Nanobody variants against an InsJ-like helix-turn-helix protein

The target is the insertion element IS150 protein InsJ-like helix-turn-helix domain-containing protein from Actinomycetes.

Target sequence, possibly one domain of the protein: MELTSQERAELQALVYSPDVVATVATRARIVLWHAEGRQKKDVAALAGVSRPTVDLWLNRYVTQGIAGLLDRPRGAGREQVPCPGRKLGR

Starting nanobody (VHH), numbered sequentially along the chain: EVQLVESGGGLVKPGGSLRLSCAASGFTFVLYTMAWFRQAPGKEREFVSAIDTFGSTYYADSVKGRFTISRDNAKNSLYLQMNSLRAEDTAVYYCAAAFLTPDDVYDEDDYKYWGQGTLVTVSS

Predicted complex (target, then binder):
């Protein structure tokens, strides 16, 4: 896949942001490595994941853009959840 | 340099409509939850609406059904369509940005970047 300059910068922002958990950063790296022309088997080895996991994240990026790589917030953001949604994640 | 620049404020009669815009630059807009807050004279700043990185929308109870938030990631722009305006909607409206998903979308303290505001006056 080919990335525009904007798309590449967005993925790099995920990779290098101190506020991004390692799993999300790895998904962004998967897309960037594949866009560099690496084969999926080599991307899987670099990311420390299975080939199907590489396919999953590449497909999520193609279908949903960068939002497809993010973790959706859980409802309450706490273990006990009497309330609906992430509004309580303080 | 990060900038958020609001526009579209003005004077409108009750029952009227206005559309606010916020032009963003200096950060990766698609990765930010964007919000509108407002501050009436002599009052604390309060949450109006937000739209997160997934496109999910949030509204204060006082504006539900009247205001619609939207974003255009290609134009790095945030919008607020305000219909059925009331005198109580008179305020300076601020655009705000938080990286990814803030811990509390309603809490102004979770937003890192702020615009200078645009004045909306609703007078009978």
């Amino acid at each position: 896949m080919e990335l525009t300059s904007q798309e590449r910068a967005e993925l790099q922002a995920l990779v290098y942001s101190p506020d991004v958990v390692a799993t999300v950063a790895t998904r962004a790296r998967i897309v960037l490595w594949h866009a560099e022309g690496r084969q999926k088997k080599d991307v899987a080895a670099l990311a420390g994941v299975s080939r199907p996991t590489v396919d999953l994240w590449l497909n999520r990026y193609v279908t949903q853009g960068i939002a497809g790589l993010l973790d959706r917030p859980r409802g309450a953001g706490r273990e006990q959840v009497p309330c609906p949604g992430r509004k309580l994640g303080r | 340099e990060v900038q958020l620049v609001e526009s579209g404020g003005g004077l409108v009669k009750p029952g009227g409509s206005l559309r606010l815009s916020c032009a963003a630059s200096g950060f990766t807009f698609v990765l930010y939850t964007m919000a509108w807050f407002r501050q009436a004279p002599g009052k604390e700043r309060e949450f109006v609406s937000a739209i997160d990185t997934f496109g999910s929308t949030y509204y204060a109870d006082s504006v539900k059904g009247r205001f619609t938030i939207s974003r255009d990631n290609a134009k790095n722009s945030l919008y607020l369509q305000m219909n059925s305006l009331r005198a109580e909607d008179t305020a300076v409206y601020y655009c705000a940005a938080a990286f990814l998903t803030p811990d509390d979308v309603y809490d102004e303290d979770d937003y890192k970047y702020w615009g200078q505001g645009t004045l909306v006056t609703v007078s009978s």

The structures and binding effects described here may be plausible, but all are computed and none is measured.

In the F54→M variant of the starting nanobody, the predicted interaction with the target is weakened. F54 sits in CDR2 and lies against a target loop, touching L70, D71, R72 and P73. With methionine there, the binder has no reliable placement. Methionine is also hydrophobic, so the loss suggests that this loop suits a flat, rigid ring better than a flexible chain. The starting sequence remains the working design.

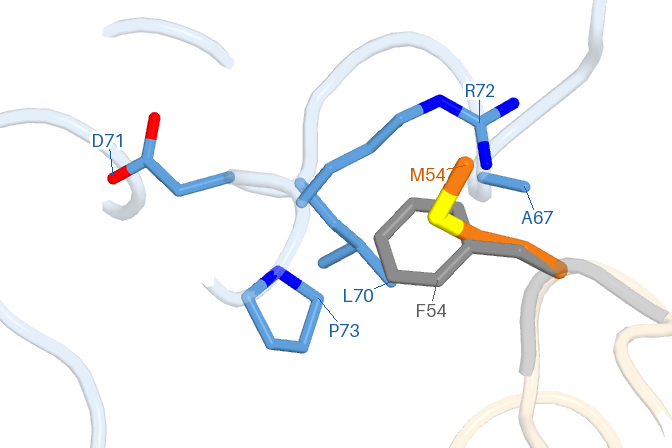
Binder change F54→M, with the old side chain in gray, the new one in orange, and target A67, L70, D71, R72 and P73 in blue. Only one of the repeated predictions is pictured each time, with dashes for its possible hydrogen bonds; only those that persist from model to model count as bonds in the text.

Consider Y58→D, which worsens predicted binding. Y58, in CDR2, has no consistent partner on the target, yet exchanging its ring for a short, charged side chain leaves the complex uncertain. The contacts do not explain this result, and Y58 stays.

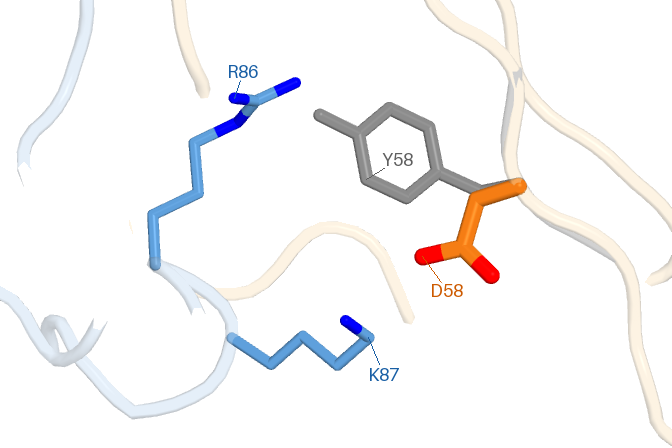
Binder change Y58→D, shown with target R86 and K87.

For L31→P with F54→M, computed affinity declines from the working design. L31, in CDR1, rests against the hydrophobic target residues L14 and I66, while F54 covers the L70 to P73 loop. The double variant finds no dependable binding position. Proline could remove the leucine's packing and restrict the CDR1 backbone, but F54→M is already unfavorable alone, so proline's share is unknown. Neither change is kept.

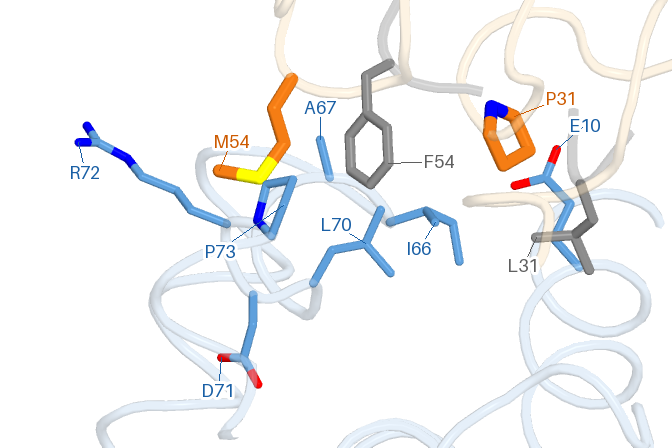
Binder changes L31→P and F54→M, with target E10, I66, A67 and L70 to P73.

In the Y106→P variant, the modelled interaction is weakened. Y106 belongs to CDR3 and makes no sustained contact with the target, and the proline variant cannot be placed with confidence. No lost contact accounts for this, though the tyrosine may help CDR3 hold its shape. The change is dropped.

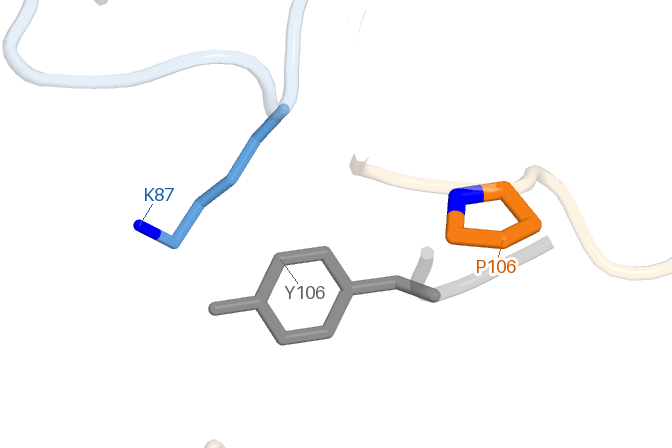
Binder change Y106→P, shown with target K87.

Consider T53→M, which lowers predicted affinity. T53, beside F54 in CDR2, only grazes target A67 and L70. With methionine the binding geometry becomes uncertain. One reading is that the site has little room for a long side chain, or that CDR2 needs a residue that branches close to the backbone. The working design is unchanged.

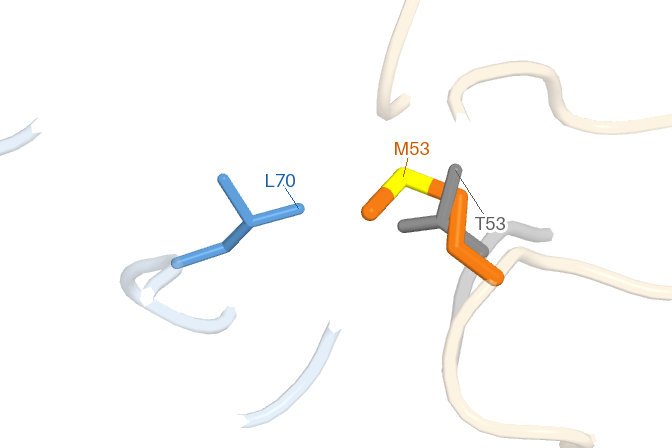
Binder change T53→M, shown with target L70.

For F27→R with T101→M, computed affinity improves over the working design. In CDR1, F27 has no regular target contact, whereas R27 reaches target A9, and binder L31 gains a contact with E10 on the same helix. In CDR3, T101 touches target P73, but M101 has no steady partner in this model. The new contacts point toward CDR1, where a long polar side chain may suit the exposed helix surface, although this variant cannot separate the two changes. Both enter the working design.

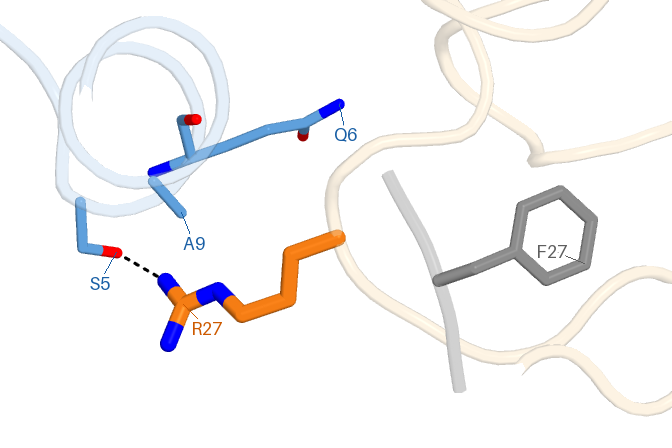
Binder change F27→R, with the old binder overlaid on the new pose beside target S5, Q6 and A9.

In the S56→D variant, the predicted interaction is strengthened. S56, in CDR2, does not consistently engage the target. D56 forms a salt bridge with target R72, and the binder shifts its position. The negative carboxylate complements an arginine that binder F54 already touches, so the gain plausibly comes from adding a charge pair beside existing packing. D56 is carried forward.

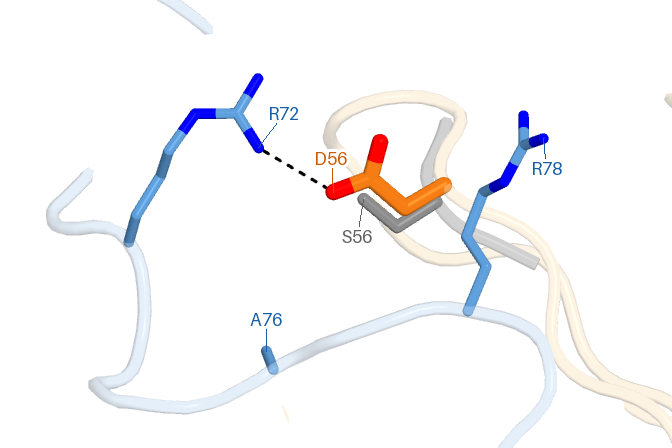
Binder change S56→D, shown with target R72, A76 and R78.

Consider T28→H, which greatly worsens predicted binding. In the working design, T28 of CDR1 brushes A9, E10 and A13 along one face of a target helix. The histidine variant has no trustworthy placement. A light contact need not mean spare room, and an imidazole ring may be too bulky this close to the helix. T28 stays.

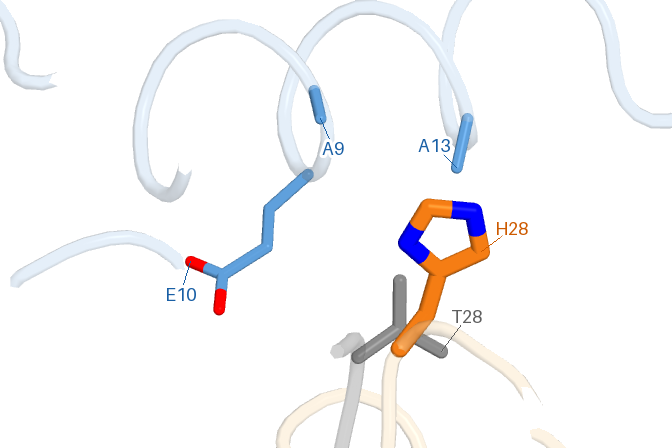
Binder change T28→H, shown with target A9, E10 and A13.

For F54→Y with Y106→T, computed affinity falls far below the working design. Before the changes, binder F54 lies against target A67, L70, D71 and R72, and binder Y106 just reaches target Q80. Afterward the complex is poorly defined. One change adds a hydroxyl to a closely packed ring and the other removes a ring from CDR3. Either could contribute, and both are set aside.

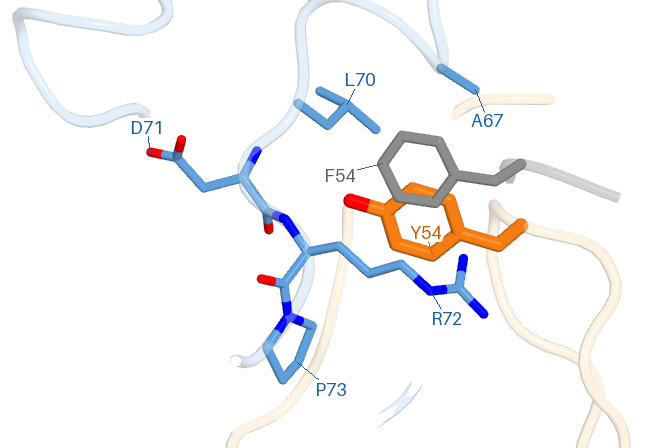
Binder change F54→Y, shown with target A67 and L70 to P73.

In the Y106→P variant of the current working design, the modelled interaction is greatly weakened. The tyrosine's faint contact with target Q80 gives way to faint proline contacts with P84 and G85. The binder moves, bringing its D104 against target K87 and its D107 against target R86. Binder M101, which rests on target P73 in the working design, loses that contact. Proline may rearrange CDR3, and the added contacts near the end of the target chain evidently do not compensate. Y106 stays.

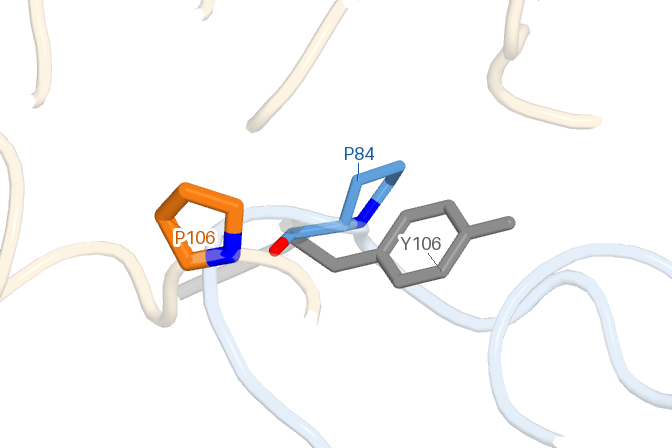
Binder change Y106→P, with the old binder overlaid on the new pose beside target P84.

Consider R27→M, which worsens predicted binding. Binder R27 lies against target A9 and hydrogen-bonds to the backbone of target S5, while M27 holds neither contact. As the binder repositions, its T28 settles against target E10 and A13, and its L31 loses E10. The methionine side chain is long but cannot donate a hydrogen bond, which suggests that arginine's polar end matters here. R27 is retained.

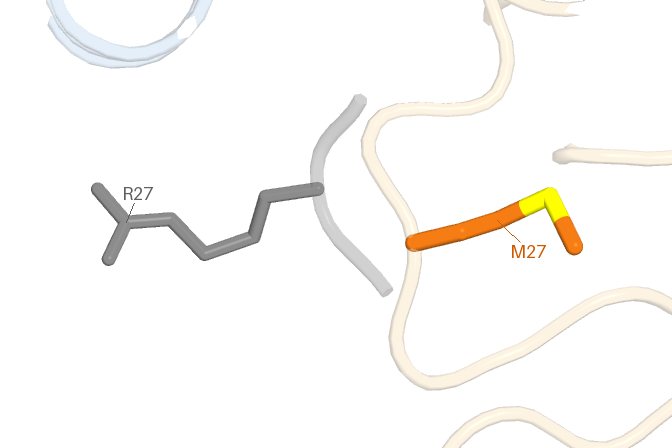
Binder change R27→M, with the old binder overlaid on the new pose.

For T53→V, computed affinity improves over the working design. Where threonine only skims target A67 and L70, valine makes a definite contact with L70. The binder adjusts its position, and its F54 gives up target A67. Valine keeps threonine's size and branching but replaces the hydroxyl with a methyl group, a natural partner for leucine. Together with the methionine result, this suggests that the position favors a side chain that is both nonpolar and compact. V53 joins the working design.

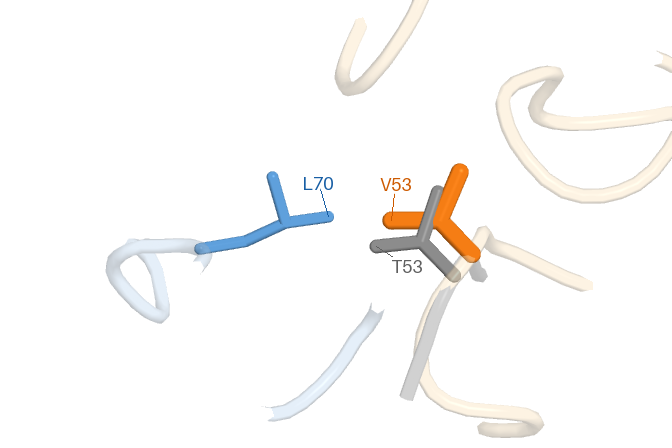
Binder change T53→V, shown with target L70.

In the L31→S variant, the predicted interaction is much weaker. Binder L31 spans target E10, L14 and I66, touching two helices at once. With serine, no reliable complex emerges. A small polar side chain probably cannot cover the hydrophobic patch formed by L14 and I66. L31 stays.

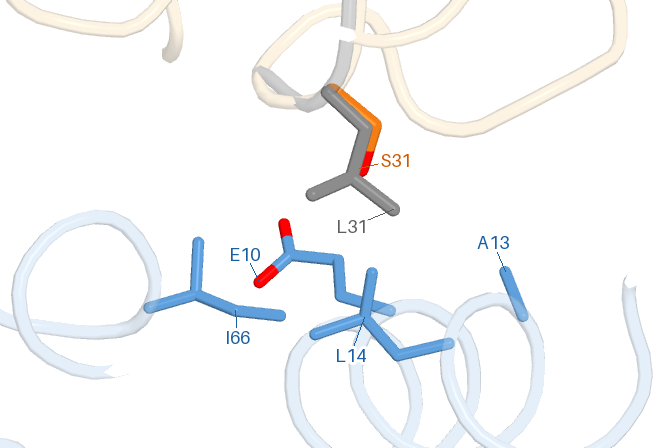
Binder change L31→S, shown with target E10, A13, L14 and I66.

Consider D56→Q with L100→D, which together sharply worsen predicted binding. Binder D56 pairs with target R72, and L100 of CDR3 rests on target L70. The variant's placement is uncertain. Glutamine lacks the charge needed for a salt bridge, and aspartate at 100 would put a charge against a leucine. Both are plausible costs, but their shares cannot be separated, and neither change is kept.

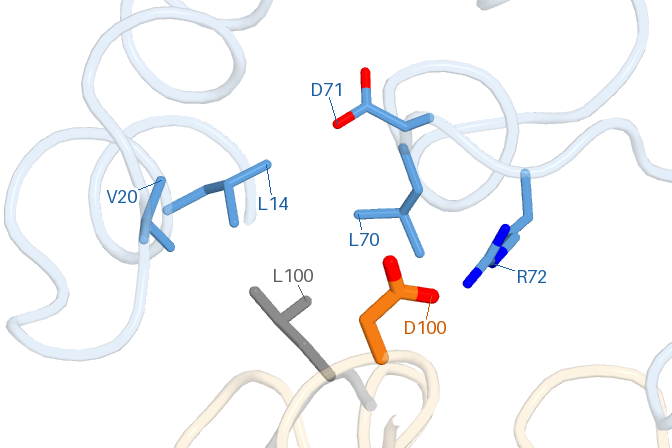
Binder change L100→D, shown with target L14, V20, L70, D71 and R72.

For Y58→H, computed affinity shows no clear departure from the working design. Binder Y58 has no lasting target contact, and H58 only brushes target G77 as the binder shifts. Given the earlier loss with aspartate, this position may accept another aromatic ring more readily than a short acid. With no evident gain, Y58 stays.

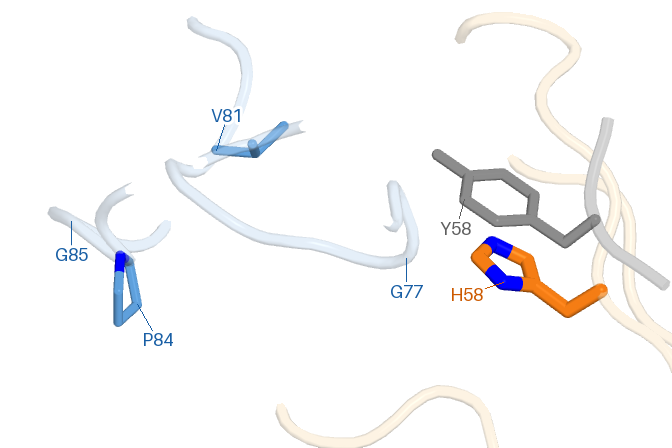
Binder change Y58→H, shown with target G77, V81, P84 and G85.

In the R27→I variant, the modelled interaction is weakened. Arginine's contact with target A9 disappears, and isoleucine finds no regular partner. The binder moves, with the same trade seen for methionine: its T28 gains target E10 and A13, while its L31 loses E10. Two differently shaped hydrophobic residues behave alike, supporting the inference that arginine's reach and polar end are useful. R27 is retained.

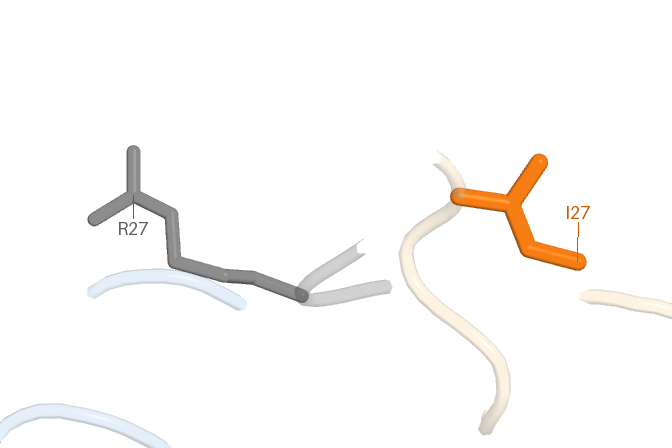
Binder change R27→I, with the old binder overlaid on the new pose.

Consider F54→Y alone, which greatly lowers predicted affinity. Binder F54 contacts target L70, D71 and R72. Y54 keeps L70 and D71, trades R72 for P73, and hydrogen-bonds to the D71 backbone. The binder shifts, and its M101 loses target P73. Accommodating the hydroxyl may cost more in packing and lost hydration than the hydrogen bond returns. This change could also account for the earlier loss alongside Y106→T, leaving the effect of that threonine unknown. F54 stays.

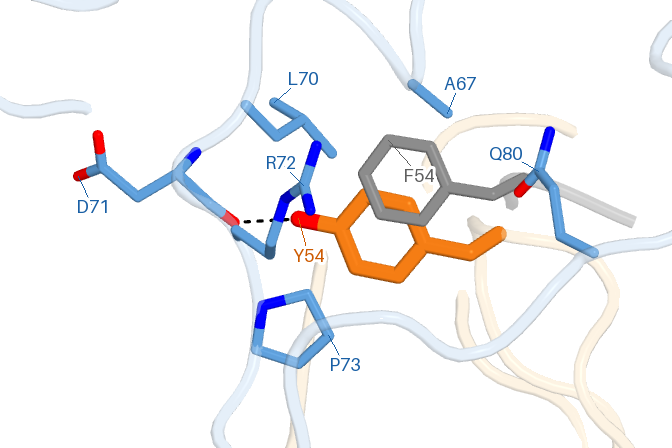
Binder change F54→Y, shown with target A67, L70 to P73, and Q80.

For F54→Y with D56→S, computed affinity declines steeply from the working design. In a shifted pose, binder Y54 lies against target A67, L70 and R72 and hydrogen-bonds to the backbones of D71 and R72. Binder S56 loses the salt bridge to R72 and gains no steady contact in return. The single changes already favor phenylalanine at 54 and aspartate at 56, so both probably contribute, and the added hydrogen bonds again fail to compensate. Neither is kept.

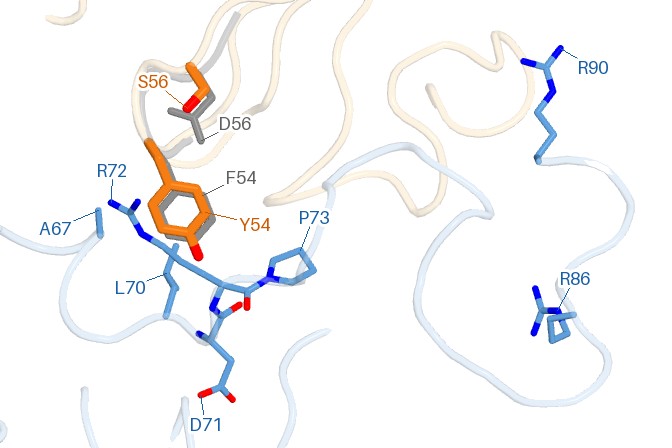
Binder changes F54→Y and D56→S, with target A67, L70 to P73, R86 and R90.

In the variant combining L31→E and Y58→V, the predicted interaction is greatly weakened. Binder L31 contacts target E10, L14 and I66, whereas Y58 has no consistent partner, and the variant cannot be positioned reliably. Glutamate would bring a negative charge to a hydrophobic patch beside the already acidic E10. That mismatch is a plausible cause, but losing the ring at 58 may also matter. Both changes are dropped.

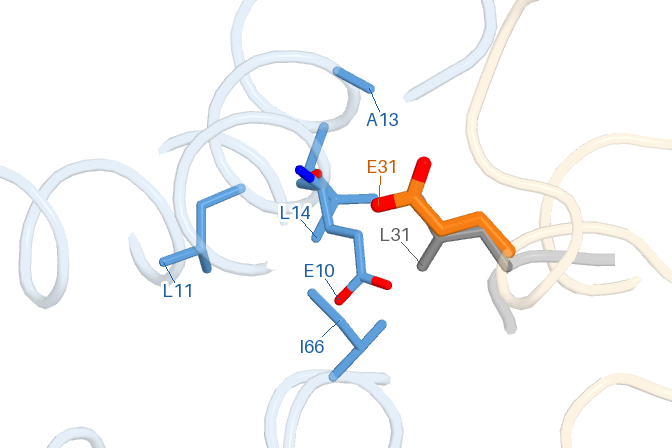
Binder change L31→E, shown with target E10, L11, A13, L14 and I66.

The best design of the series carries F27→R, T53→V, S56→D and T101→M. It ranks far above the start in predicted binding, and its interface is modelled with confidence.

Final sequence: EVQLVESGGGLVKPGGSLRLSCAASGRTFVLYTMAWFRQAPGKEREFVSAIDVFGDTYYADSVKGRFTISRDNAKNSLYLQMNSLRAEDTAVYYCAAAFLMPDDVYDEDDYKYWGQGTLVTVSS

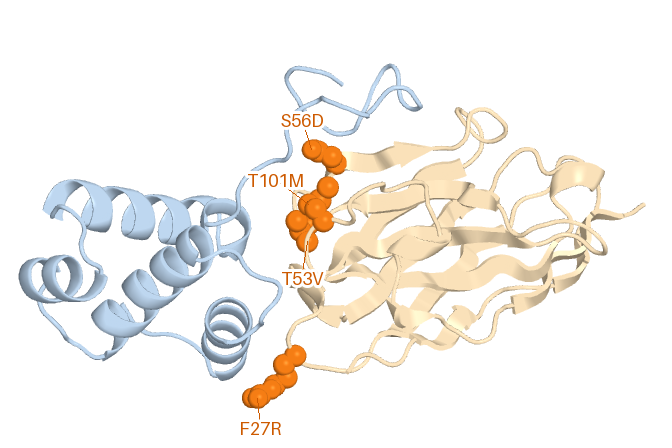
The whole final complex, with the target in pale blue, the binder in pale orange, and the side chains that differ from the start as orange spheres.

The predictions favor a binder that covers the target's hydrophobic residues closely and puts charges where they have suitable partners. On the target helices, this means leucine at binder position 31 against E10, L14 and I66, with binder V30 alongside on E10 and I66. Position 27 favors arginine, which reaches target A9, over methionine or isoleucine, and position 28 favors threonine over the larger histidine.

At the target's L70 to P73 loop, the predictions favor a compact nonpolar valine at binder position 53, an unsubstituted phenyl ring at 54, and aspartate at 56 to pair with target R72. CDR3 completes the modelled interface, with L100 on target L70, M101 on target P73, and F99 on target S17, D19 and V20. No variant isolates these three binder residues or V30, so their preferences are less certain.

The predictions argue against a small polar residue at 31, and probably proline or an acid there too. They also disfavor methionine at 53, methionine or tyrosine at 54, aspartate at 58, proline at 106 and, less certainly, an acid at 100. Extra hydrogen bonds or contacts do not ensure better predicted binding, and residues that scarcely meet the target are not necessarily free to change.